Student: A phenylalanine juts from a helix on this single-stranded DNA-binding protein from a Bacteroidota bacterium, and a nanobody sits against it.

The target is: MRGVNKVILMGNVGSDPEIQTLEGGIKLAKFRLATTEGIKDKNGNRITEWHNIVAWRFLGEFCLKYVHKGDLVFIEGRLRTHSWNDANNNKHYKTEVIADTVNIHSKKESPRNNSETSITASVEAPVEPGSSDQSDDLPF

The starting nanobody is: QVQLVESGGGLVQAGGSLRLSCAASGFTISIYVMAWYRQAPGKEREWVAAIFARYGWTKYADSVKGRFTISRDNAKNTVYLQMNSLKPEDTAVYYCYVQARYDYWGQGTQVTVSA

Computed backbone of the complex, before any changes:
Amino acid sequence: MRGVNKVILMGNVGSDPEIQTLEGGIKLAKFRLATTEGIKDKNGNRITEWHNIVAWRFLGEFCLKYVHKGDLVFIEGRLRTHSWNDANNNKHYKTEVIADTVNIHSKKESPRNNSETSITASVEAPVEPGSSDQSDDLPF
Amino acid sequence: QVQLVESGGGLVQAGGSLRLSCAASGFTISIYVMAWYRQAPGKEREWVAAIFARYGWTKYADSVKGRFTISRDNAKNTVYLQMNSLKPEDTAVYYCYVQARYDYWGQGTQVTVSA
């Protein structure tokens, strides 16, 4: 074996997953995941990186049912890049993260769905990694 | 090293029950999708049941709904398939499967249901 291909992401889902059924009945789910830096750049903006997530077969079916826009999810997987030439012989690339595991940490839901939890949620700002310290770079 | 070892197969009369076990090693079963497949002679391997234990997610093929139950014991790192109301059509080699970075399969255990 040579090298390591491992991706670890925790971020918010950009839109509900789309299901795709390939020949042979193989299913996959696709969605975009946003990871936002805790530290602001020189202009006061947080940098958001978007990742193309692909979940195959049963993991994909799980994602279709349980992963929704706004959810905070933790992904472990691997990078896959494929390329092709268009009609003008220009080479194109697409990099996807193939999910090996998906863990839903929280739903993007009203803070009042569970009153006790919502009290904590209403005062918290975990999504806004402030300049309170550099150790608060991750959304949790 | 990922390993899946099935057990619990055997000969049973129609209407009877069997419980299959799949002992896993080299990974923690609760954080991956686990499944049972089966293959009858001369047929393609077909999915039977799947579980994602952390989330309580289970799914069953239509042909076994209401008769089979997939479950797990995380402490023993083992997945089970409880098969009730067995029919001759359920005769097959049953395989344990994990969806991880690679597809891993057990060696299979024979289930034979006599009329």

How do they meet?

Tutor: That residue is target F58, contacted by binder V33, W47, A50 and W57. The binder's CDR2 loop also covers target F62 and Y66, while CDR3 makes polar contacts around target R57 and D100. All the structures and outcomes we discuss are computed predictions about the interface, not measurements.

Student: What does the binder swap I31P do?

Tutor: I31, in CDR1, only grazes target T101. With proline, predicted affinity increases greatly, and this variant becomes the current lead. P31 rests against T101, and the binder shifts, bringing its W57 onto target E61 and its R101 away from the like charge of target R78. Proline may hold the loop in a favorable shape.

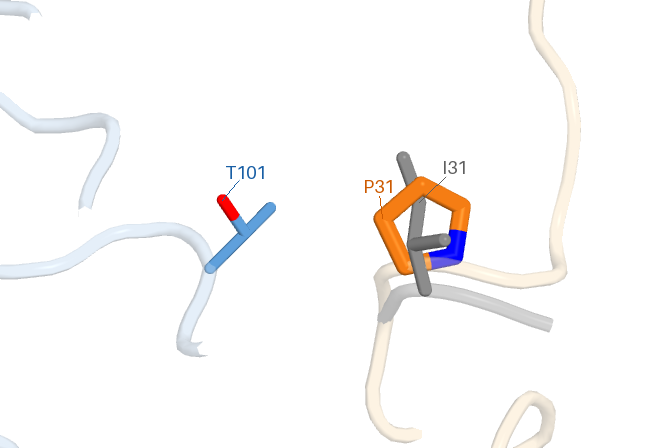
I31P beside target T101, with the old side chain gray, the new one orange and target residues blue. These views use one predicted model apiece and draw its polar contacts as dashes; the text follows the consensus of the predictions, so the two can differ.

Student: What about Y55L+W57V in CDR2?

Tutor: Binder Y55 lies against target F62 and hydrogen-bonds to target N103 and the I104 backbone, while binder W57 covers target E61, F62 and Y66. The variant ranks far lower. It has no reliable placement on the target, so its contacts can't be read. Two smaller aliphatic side chains probably cannot replace the rings' broad surfaces and the tyrosine's hydroxyl.

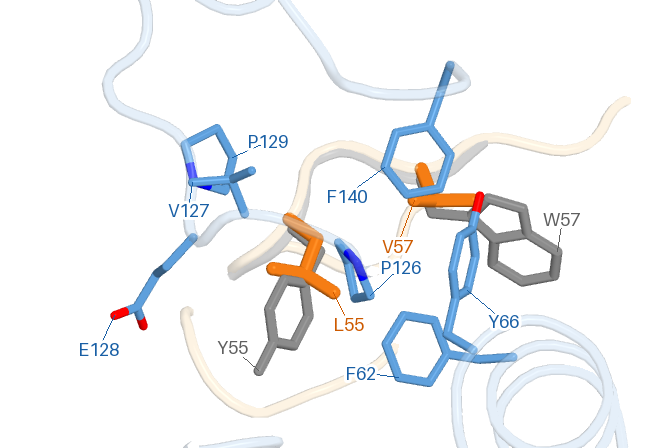
Y55L+W57V overlaid on the lead's pose, with target F62, Y66 and P126 to P129.

Student: And F52Y+R54S, in the same loop?

Tutor: Binder F52 contacts target L59 and F62, and binder R54 leans on target N103. The modelled interaction gets weaker. Y52 keeps both contacts and adds a hydrogen bond to the target's V102 backbone, but S54 has no lasting partner. Serine may be too short, or the hydroxyl costly to bury; the pair doesn't tell us which.

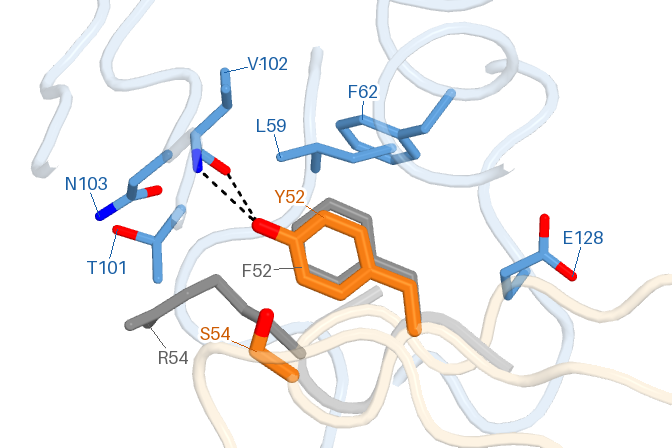
F52Y+R54S with target L59, F62, V102 and N103.

Student: How do those positions fare as F52H+R54Q?

Tutor: Again the starting contacts are target L59 and F62 for F52, and target N103 for R54. This variant comes out ahead in the prediction and is now the current lead. H52 touches only F62, Q54 skims N103, and a shift brings binder Y55 against target Y66. The swapped residues' own contacts don't explain the gain, so the loop may simply sit better.

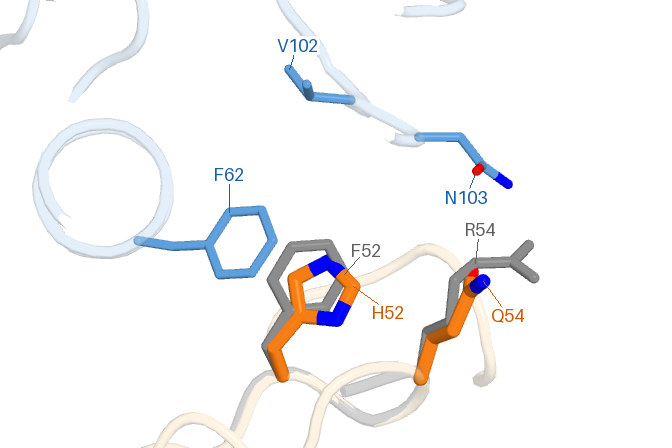
F52H+R54Q with target F62, V102 and N103.

Student: Over in CDR3, what happens with Y102R+D103E?

Tutor: Binder Y102 brushes target R2, and binder D103 forms a salt bridge with target R57. Predicted affinity decreases sharply. R102 finds no stable contact, and E103 hardly meets R57. Losing the bridge could be responsible, as could adding positive charge near the target's arginines.

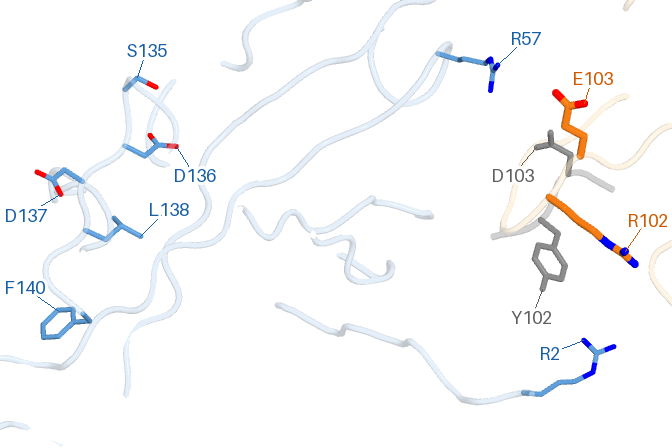
Y102R+D103E with target R2, R57 and S135 to L138.

Student: What about W57Y+D103Y?

Tutor: In the current lead, W57 spans target F58, E61, F62 and Y66, and D103 pairs with target R57. This variant is predicted to bind much more weakly. Y57 keeps the aromatic neighbors and trades E61 for target K65 and I119, while Y103 hydrogen-bonds to target R78. The salt bridge is gone, and binder W47 and Q99 lose hold of target F58. The new contacts apparently don't repay those losses.

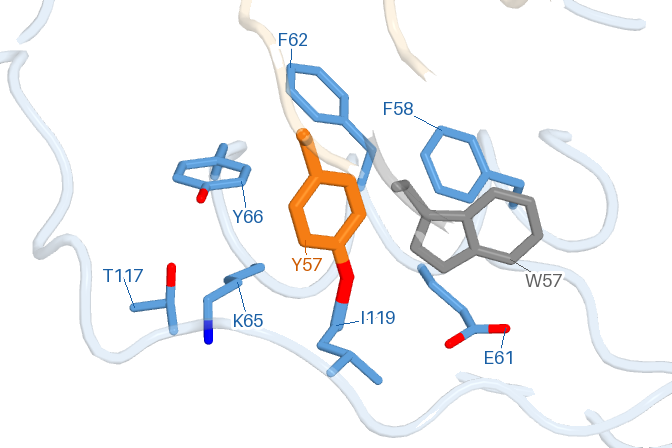
The W57Y swap among target F58, E61, F62, K65, Y66 and I119.

Student: And W57V alone?

Tutor: That replaces the same tryptophan lying across target F58, E61, F62 and Y66, and the variant ranks lower. Valine still reaches the aromatic residues but misses E61. As the binder moves, its W47 leaves F58 and its Y55 leaves Y66. This single swap suggests that the broad indole ring helps seat its neighbors on the helix.

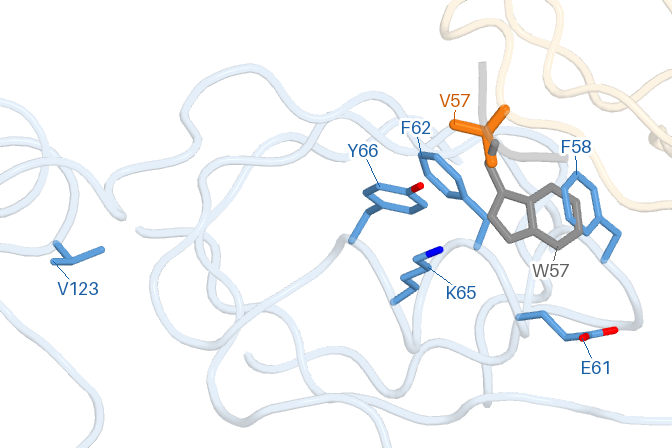
W57V facing target F58, E61, F62 and Y66.

Student: What comes of Y55P+D103F?

Tutor: Binder Y55 now touches target F62 and Y66 and hydrogen-bonds to target N103 and I104; binder D103 has its bridge to target R57. The pair falls far behind in the prediction. P55 retains only a glancing contact with Y66, and F103 engages nothing consistently. Polar anchors disappear in two loops at once, and either loss may matter.

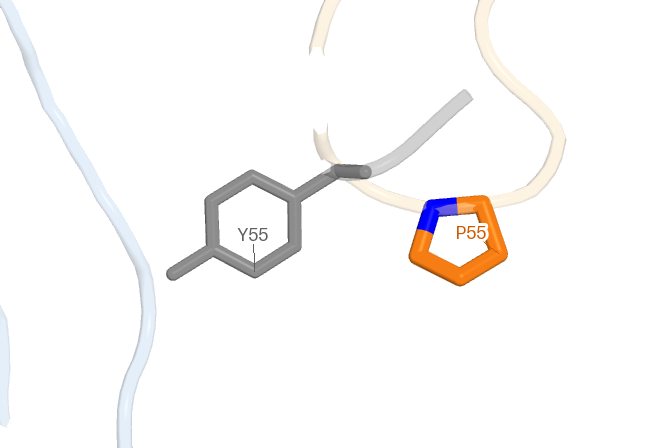
The Y55P swap, with the earlier binder overlaid on the variant's pose.

Student: Back in CDR1, what does Y32L do?

Tutor: Binder Y32 sits against target T101. With leucine, the modelled interaction gets weaker. L32 makes only faint contact with target D100 and T101, so a flat ring probably covers this stretch of strand better than a branched side chain.

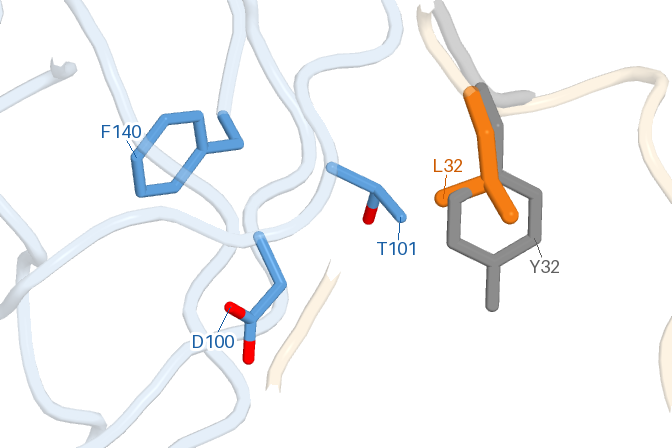
Y32L beside target D100 and T101.

Student: How about Q99L?

Tutor: Binder Q99 hydrogen-bonds to the backbone of target W56, F58 and L59, and rests on target R57. Predicted affinity decreases by a large margin. L99 touches F58 but makes none of those bonds, and binder D103 loses its salt bridge as the pose changes. Backbone groups at the start of a helix often need polar partners, a role that glutamine's amide likely fills here and leucine's side chain cannot.

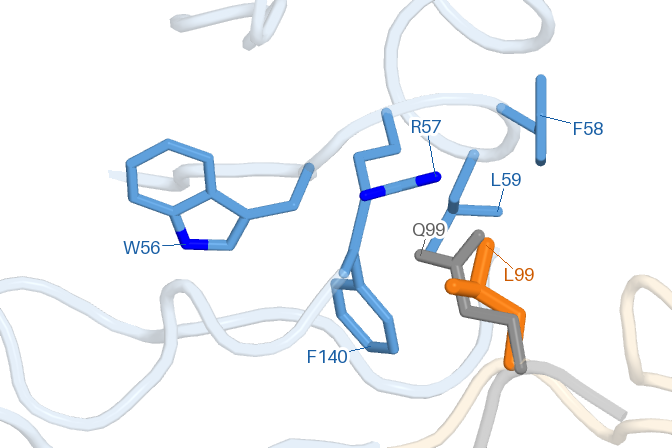
Q99L with target W56, R57, F58 and L59.

Student: What happens with R101Q?

Tutor: Binder R101 hydrogen-bonds to the backbone of target N5 and G77, lies along target R78 and forms a salt bridge with target D100, though it is near the target's positive K6. The variant is predicted to bind more weakly. Q101 keeps the N5 bond and reaches D100 through its own backbone, but the bridge and the G77 and R78 contacts go. Arginine's reach and charge seem worth the nearby repulsion.

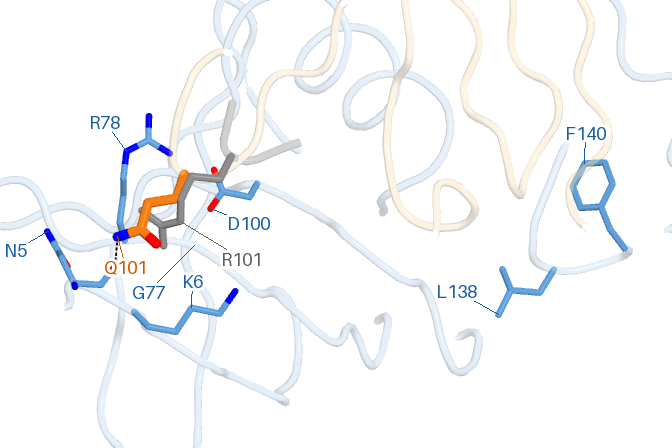
R101Q among target N5, K6, G77, R78 and D100.

Student: And D103L+Y104F?

Tutor: Binder D103 pairs with target R57, whereas binder Y104 has no regular partner. This one comes out behind in the prediction. L103 merely brushes target F140, and F104 stays unengaged. The missing salt bridge is the likelier cause, although the swaps aren't separated.

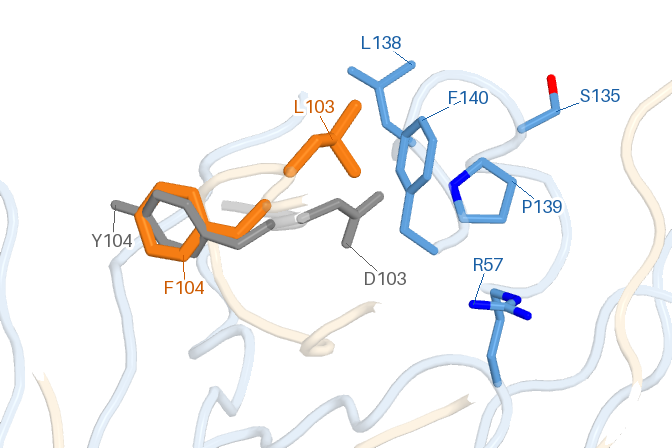
D103L+Y104F with target R57 and L138 to F140.

Student: What does Y32N+R101T give?

Tutor: It replaces the binder's ring on target T101 and its arginine reaching target N5, G77, R78 and D100. The modelled interaction gets much weaker. N32 scarcely reaches target D100 and T101, and the binder's new threonine hydrogen-bonds only to D100. Both side chains are shorter, and probably leave too much of this surface uncovered.

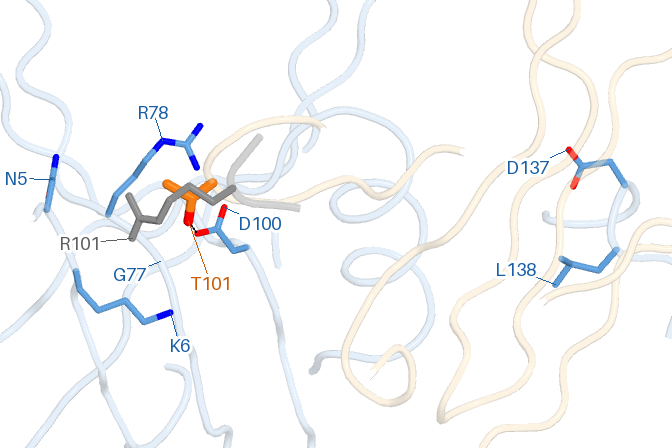
The R101T swap with target N5, K6, G77, R78 and D100.

Student: What about V33I+A53P?

Tutor: Binder V33 contacts target F58 and L59, while binder A53 makes no consistent contact. Predicted affinity increases, making this the current lead. I33 keeps the same partners, P53 stays off the target, and binder K59 gains contact with F58. Isoleucine may fill the hydrophobic space more fully, or proline may steady CDR2; neither can take the credit alone.

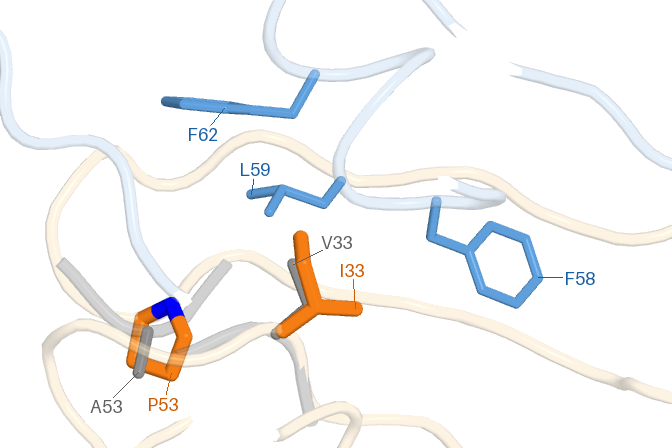
V33I+A53P with target F58, L59 and F62.

Student: How does K59Y+D103E fare?

Tutor: Binder K59 lies against target F58 and E61 and forms a salt bridge with E61, near the like charge of target K27. Binder D103 still pairs with target R57. The variant ranks far lower. Y59 preserves the packing without the charge pair. E103 does bridge to R57 this time, but binder Y97 and Q99 lose their contacts with that arginine. Both the lost E61 bridge and glutamate's extra length could contribute.

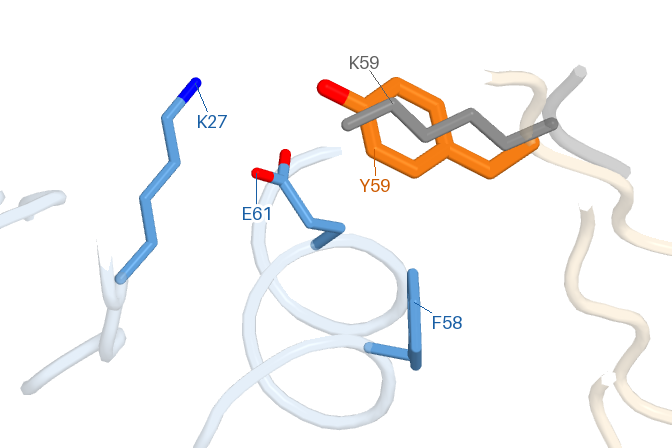
The K59Y swap beside target K27, F58 and E61.

Student: And I33A?

Tutor: Binder I33 nestles against target F58 and L59. With alanine, the nanobody is predicted to bind more weakly. A33 reaches only F58, and the binder resettles. It gains contacts, including hydrogen bonds to target V102 and N103, but its W47 leaves F58 and its Y55 loses the bonds to target N103 and I104. Bulk here probably keeps the surrounding contacts aligned.

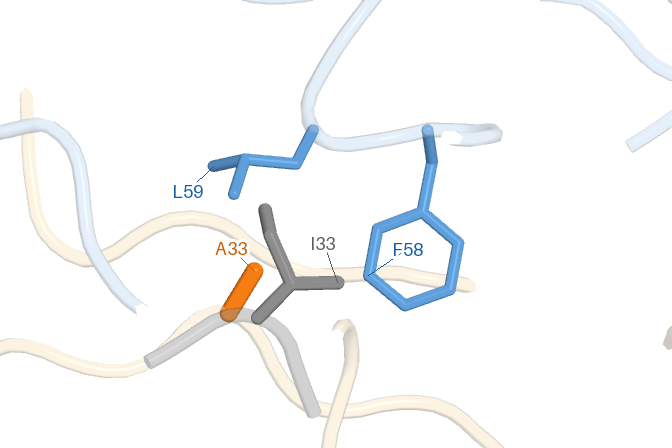
I33A next to target F58 and L59.

Student: Which design is best overall?

Tutor: The one carrying I31P+V33I+F52H+A53P+R54Q. It ranks far higher than the start, and its interface is predicted with confidence, though real binding is unknown.

Its sequence is: QVQLVESGGGLVQAGGSLRLSCAASGFTISPYIMAWYRQAPGKEREWVAAIHPQYGWTKYADSVKGRFTISRDNAKNTVYLQMNSLKPEDTAVYYCYVQARYDYWGQGTQVTVSA

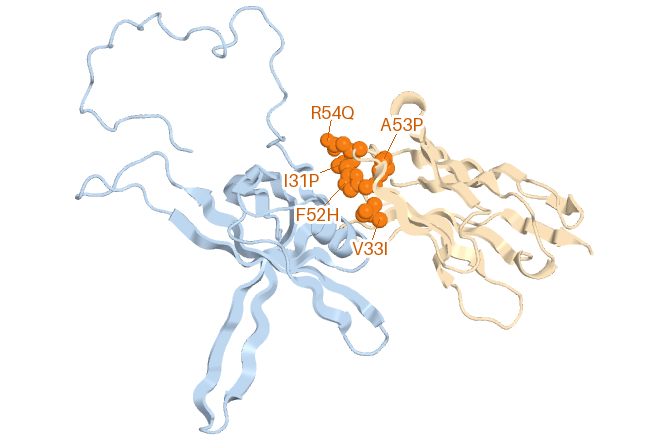
The final complex, with the target pale blue, the binder pale orange and the side chains of I31P+V33I+F52H+A53P+R54Q as orange spheres.

Student: So what does this target want from a binder?

Tutor: The predictions favor broad hydrophobic cover of its helix. Binder I33, W47 and A50 gather around target F58, tryptophan at binder position 57 stretches across to target F62 and Y66, and tyrosine at 55 combines ring packing with hydrogen bonds to target N103 and I104. Against target T101, they favor binder P31 and Y32. Binder H52 with Q54, and I33 with P53, are supported as improvements only in pairs.

Around that core, they favor matched polar groups: binder Q99 for the backbone near target W56, binder D103 and Y97 for target R57, binder K59 for target E61, and a long arginine at binder position 101 for target N5 and R78. They argue against shrinking the binder's side chains at 32, 33, 57 or 101, or putting leucine at 99. Every variant that changes binder Y55, K59 or D103 also ranks lower, although always alongside another swap, so the predictions favor keeping that ring and both charges.